Q: The target is the Multi PDZ domain protein 1-like protein from Psoroptidia, possibly just one domain of it.

Target sequence: MMVVMMMMMMMILEQNSTKIIELYKGPNGFGFSIVGGYESMHGNLPICVSKIIPNGSASIDGRLQKGDILLTVNGIDLNGLTHDEVVDILKNIDGECQLLILNGR

Starting minibinder: SNYPKMTERDAAYALINHVAKSFMYAYARAMGLKDPKEYAKRVERIVKEAKRKGLSPRETVEEFFKFVETLQ

Backbone model:
């Protein structure tokens, strides 16, 4: 079991499926919405992009897509955070945010 | 505030941290442990220390599973 789980993690690393995206905050934020996060009833759900807001920063940039999984924001790992905690992190960023994502396709 | 640009190597450690924490949440749930966030914090410390010591991403995964073995 342990060796198989280690091999799976090594394979995930080798697939090079992550992207680093830089977005600049616009008048109404970064231009995307999220779902997921840690909940006591439903457990630890991944933070996923639920919507790309038309004409917002994410839409204009073009790299972020509905279904992408957010791993980090400015180096902060989102795993285990609640939805509201992640929203607060995004709200408190001035200027540029750096997203590490997994493509959801 | 400004954040230094993450390199591809930095992204590898971040991915390890994220996936290893997911493993620990599942492990804690399966084993009936009452504080899964404490185990996730230990993962963060393990990955940060491995990165600081200059361990490769692969060596960092090995360090994580050495820790998991101590829980059995």
């Amino acid at each position: 079991m342990m060796v198989v789980m280690m091999m799976m993690m090594m394979m995930i690393l080798e697939q090079n499926s992550t992207k680093i995206i830089e977005l600049y905050k616009g008048p109404n934020g970064f231009g995307f919405s999220i779902v997921g996060g840690y909940e006591s009833m439903h457990g630890n759900l991944p933070i996923c992009v639920s919507k790309i807001i038309p004409n917002g920063s994410a839409s204009i940039d073009g790299r972020l897509q509905k279904g992408d999984i957010l791993l980090t924001v400015n180096g902060i790992d989102l795993n285990g955070l609640t939805h509201d905690e992640v929203v607060d992190i995004l709200k408190n960023i001035d200027g540029e945010c750096q997203l590490l994502i997994l493509n959801g396709r | 505030s400004n954040y230094p640009k993450m390199t591809e190597r930095d992204a590898a450690y971040a991915l390890i941290n994220h996936v290893a924490k997911s493993f620990m949440y599942a492990y804690a749930r399966a084993m009936g442990l009452k504080d899964p966030k404490e185990y996730a914090k230990r993962v963060e410390r393990i990955v940060k220390e491995a990165k600081r010591k200059g361990l490769s991403p692969r060596e960092t995964v090995e360090e994580f599973f050495k820790f998991v073995e101590t829980l059995q």

A: All structures and binding effects here are computed predictions, not laboratory measurements.

Q: Binder L15, in helix 1, packs against target I12, L13, T18 and L102. What does L15F do?

A: Predicted binding is about the same, so the starting design remains the current lead. The ring trades target L102 for L71, suggesting that this largely nonpolar patch accommodates either side chain.

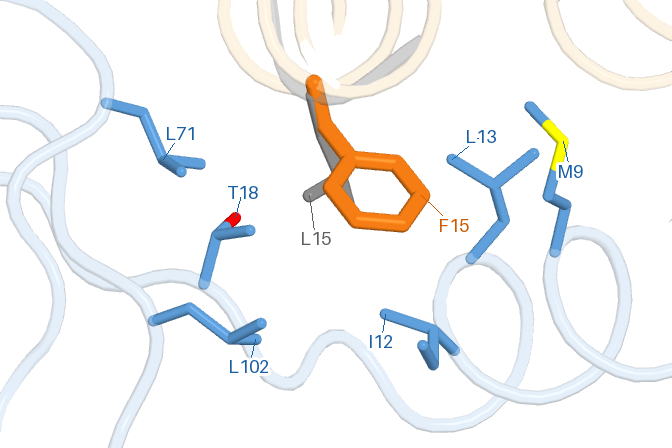
L15F near target I12, L13, T18, L71 and L102, with the old side chain gray, the new one orange and target residues blue. Throughout, dashed lines are the polar contacts of just the one model drawn; the text counts only contacts that most of the models share.

Q: A14, in the same helix, only grazes target T72 and L100. How does A14I fare?

A: The calculation disfavors it. Isoleucine packs on target L100, and binder H18 gains a hydrogen bond to target N79, but two others disappear: binder H18 to target D77, and binder M6 to target Q98. The added bulk may shift its neighbors.

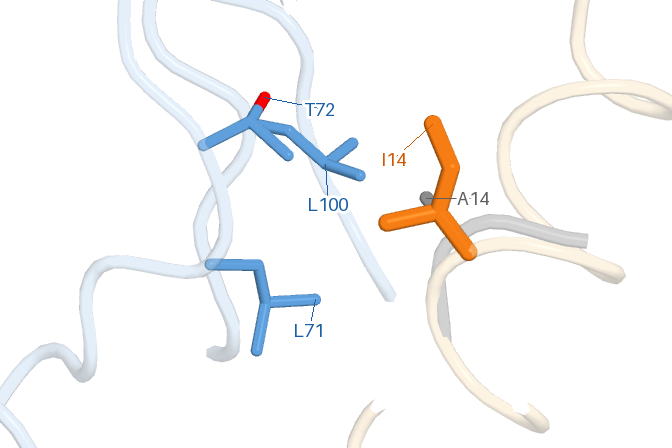
A14I beside target L71, T72 and L100.

Q: And Q72R, at the binder's C-terminus, where glutamine brushes target M2?

A: The prediction hardly moves. Arginine is just as peripheral, so its charge probably has little to act on.

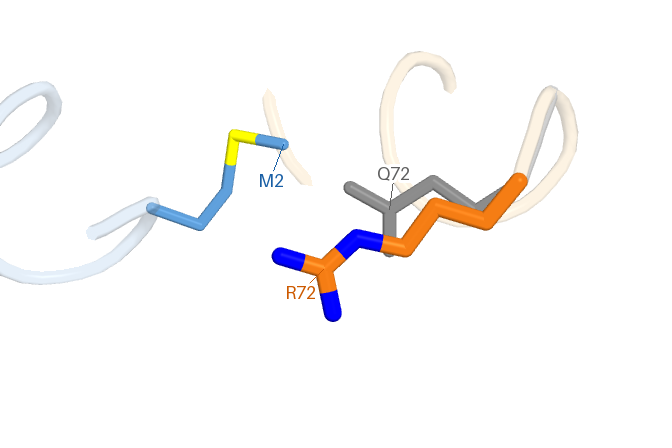
Q72R near target M2.

Q: F23, in helix 1, rests on target M5. What about F23M?

A: This mutant is a comparable predicted binder. Methionine reaches target M5 and M9, so an aromatic ring seems unnecessary.

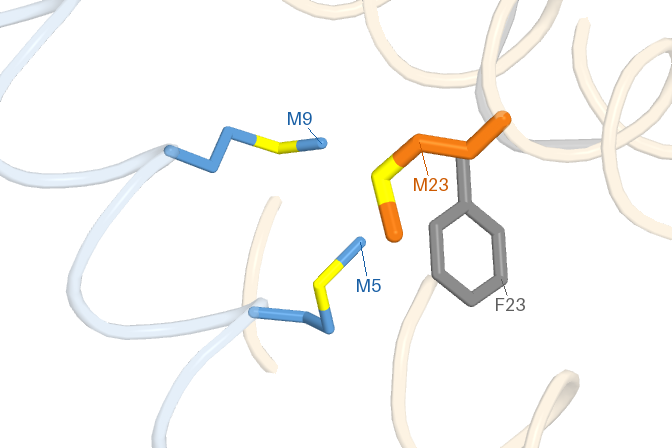
F23M with target M5 and M9.

Q: N17, also in helix 1, has only marginal contact with target D77. What happens with N17Q?

A: The mutation is favored by the calculation, and this mutant becomes the current lead. Glutamine hydrogen-bonds to target D77, probably because its extra methylene brings the amide within reach of the carboxylate.

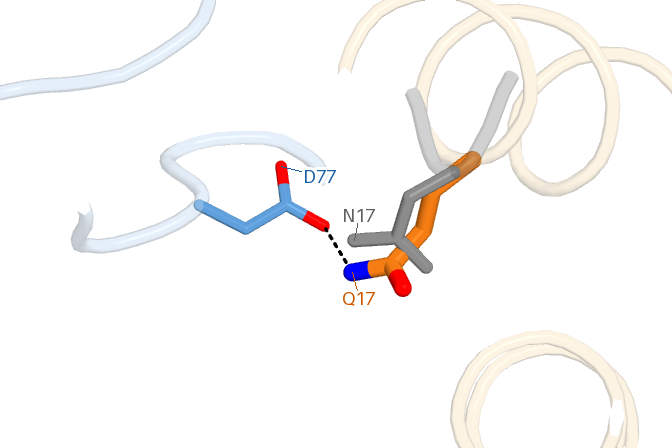
N17Q beside target D77.

Q: Further along that helix, S22 hydrogen-bonds to target N79. How does S22N compare?

A: It is level with the current lead in the calculation and is not kept. Asparagine makes a hydrogen bond to the same partner, so either small polar group appears to serve.

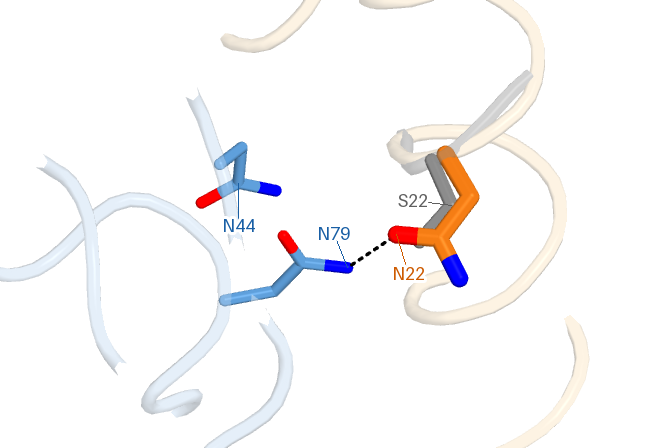
S22N with target N44 and N79.

Q: In the current lead, L15 touches target I12, L13, T18 and L71. What does L15H do?

A: Predicted binding is essentially unchanged. Histidine exchanges target I12 for L102 and keeps the rest. Together with phenylalanine, this suggests that the site tolerates varied bulky side chains.

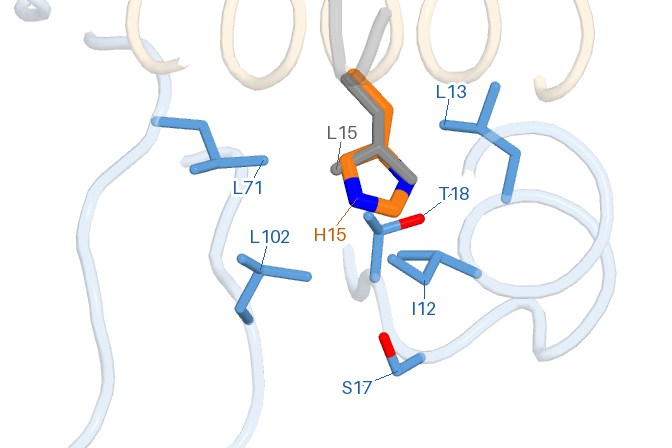
L15H among target I12, L13, T18, L71 and L102.

Q: R58, in helix 3, packs on target M10 and forms a salt bridge with target E14. What about R58K?

A: The calculation shows no clear preference. Lysine keeps the packing but loses the salt bridge, which therefore seems to contribute little.

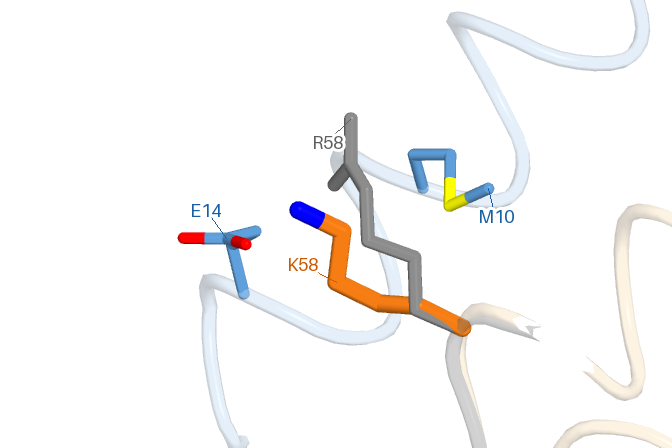
R58K with target M10 and E14.

Q: K37, in helix 2, lies against target Y38. How does K37Y fare?

A: It is a poorer predicted binder. The new tyrosine finds no stable contact, and binder Y25 also loses target Y38. Lysine's slender chain may fit beside that ring where a second ring cannot.

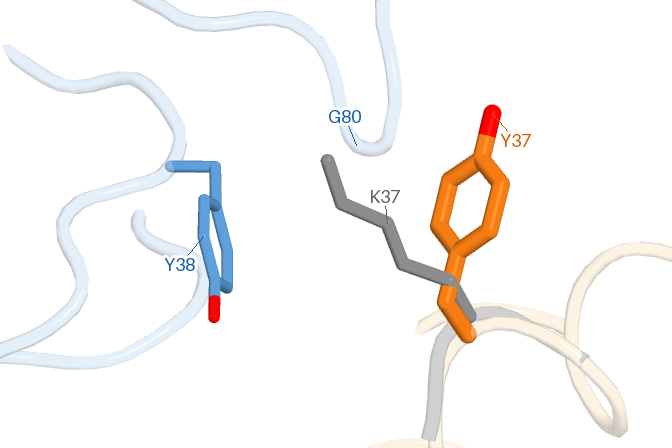
K37Y near target Y38 and G80.

Q: Y3, in the N-terminal loop, packs on target N74, G75 and Q98 and hydrogen-bonds to the backbone of the first two. What follows from Y3Q?

A: The mutation is neither favored nor disfavored. Glutamine holds none of those contacts steadily, so this end of the binder probably supplies little of the predicted affinity.

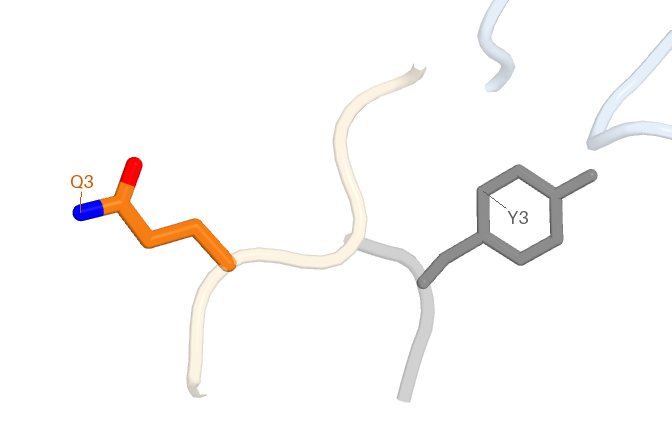
Y3Q, with the old binder laid onto the new pose and no target residue close enough to draw.

Q: V61, in helix 3, sits against target M9 and M10. And V61T?

A: Predicted binding stays similar. Threonine only skims target L13, while binder F65 picks up target M10 and binder Y27 picks up target M2. These gains may offset the packing lost here and nearby.

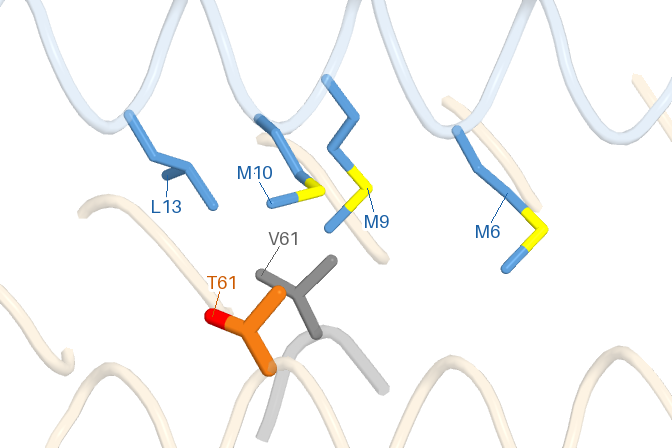
V61T among target M6, M9, M10 and L13.

Q: P57, early in helix 3, scarcely reaches target L13. What does P57R do?

A: The mutant is a better predicted binder and becomes the current lead, carrying N17Q with it. Arginine packs on target M10, L13 and E14, while binder V19, F23 and V61 gain contacts with the same target helix. A few contacts elsewhere are lost, but the long side chain plausibly covers surface that proline cannot reach.

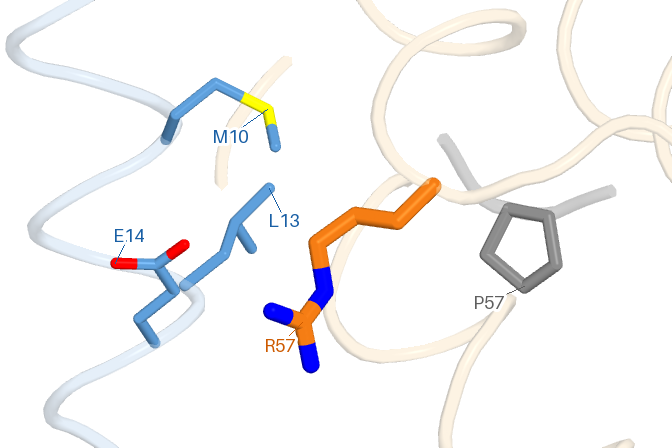
P57R with target M10, L13 and E14.

Q: V19, in helix 1, now packs on target M9, I12 and L13. How about V19H?

A: The calculation strongly disfavors it. No reliable bound arrangement emerges, so new contacts cannot be described. A larger, polar ring probably fits badly among these hydrophobic side chains.

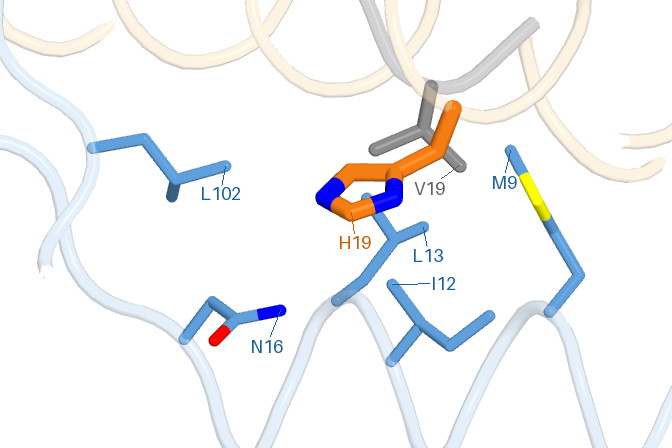
V19H with target M9, I12, L13, N16 and L102.

Q: Y3 now packs on target N74 and hydrogen-bonds to its backbone. What happens with Y3F?

A: It makes no real difference to predicted binding. Phenylalanine keeps the packing without the hydrogen bond, consistent with the tolerance shown for glutamine.

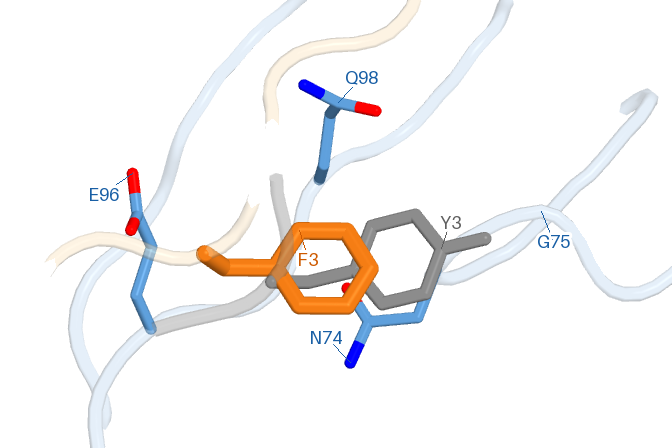
Y3F near target N74, G75, E96 and Q98.

Q: With F23 now touching both target M5 and M9, how does F23M fare in the current lead?

A: Again the calculation is indifferent. Methionine retains only target M9, and binder S1 gains a hydrogen bond to target E96. Either hydrophobic side chain seems adequate.

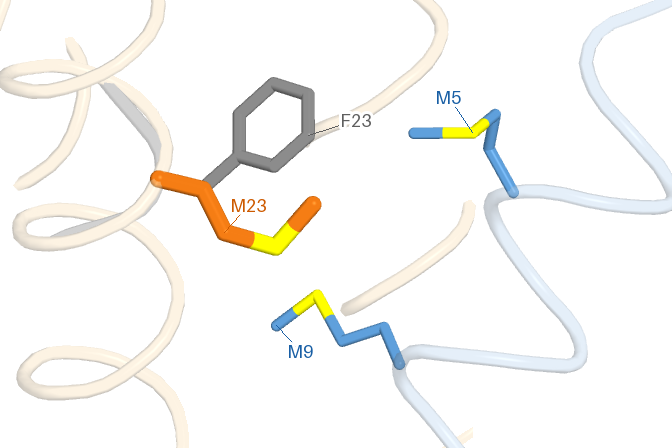
F23M beside target M5 and M9.

Q: T7, in the loop before helix 1, makes glancing contact with target I20. What about T7V?

A: This is a much poorer predicted binder. Valine touches target I20 just as lightly, so the contacts don't explain it. One possibility is that threonine's hydroxyl caps the start of helix 1, which valine cannot do.

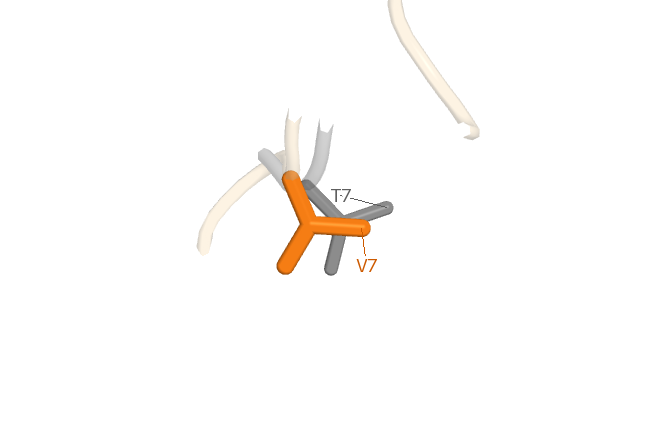
T7V, with no target residue close enough to draw.

Q: R57 packs on target M10, L13 and E14. What does R57K do?

A: Predicted binding is on a par with the current lead, which stays. Lysine packs on target M10 and L13 and forms a salt bridge with target E14, so either long, basic side chain appears suitable.

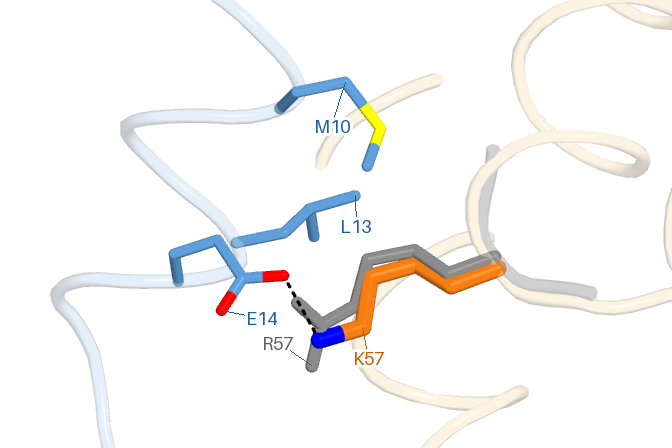
R57K with target M10, L13 and E14.

Q: Which design is best overall?

A: The one carrying N17Q and P57R. It is a far better predicted binder than the start, with a confidently modelled interface.

Final sequence: SNYPKMTERDAAYALIQHVAKSFMYAYARAMGLKDPKEYAKRVERIVKEAKRKGLSRRETVEEFFKFVETLQ

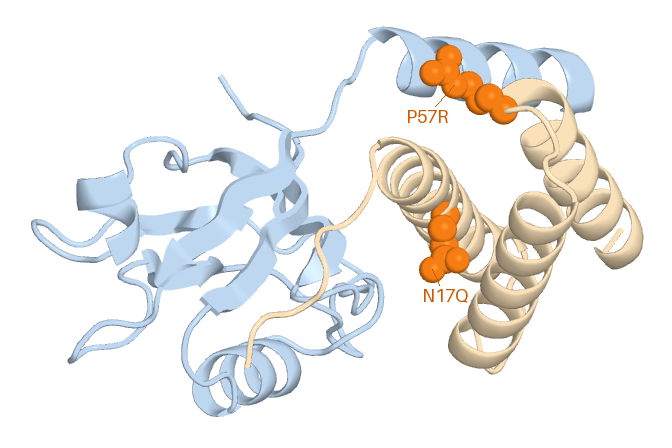
The final complex, with the target pale blue, the binder pale orange and the side chains that differ from the start as orange spheres.

Q: What does this target want from a binder?

A: The predictions favor hydrophobic cover for the target's methionine-rich helix, supplied by binder V19, F23, V61, F64 and F65, with a long, basic side chain at position 57 reaching target M10, L13 and E14. Binder M6, A11 and L15 cover the neighboring patch around target L100 and L102. Polar partners suit target D77 and N79: binder Q17 and K21 for the first, H18 and S22 for the second. Binder Y25 and K37 pack on target Y38. Several of these residues are never mutated, so their roles rest on modelled contacts alone.

Binder positions 3, 15, 22, 23, 58, 61 and 72 tolerate the substitutions tried. The predictions favor keeping A14 small, V19 compact and nonpolar, and K37 and T7 as they are. The mutations to avoid are A14I, K37Y and especially V19H and T7V.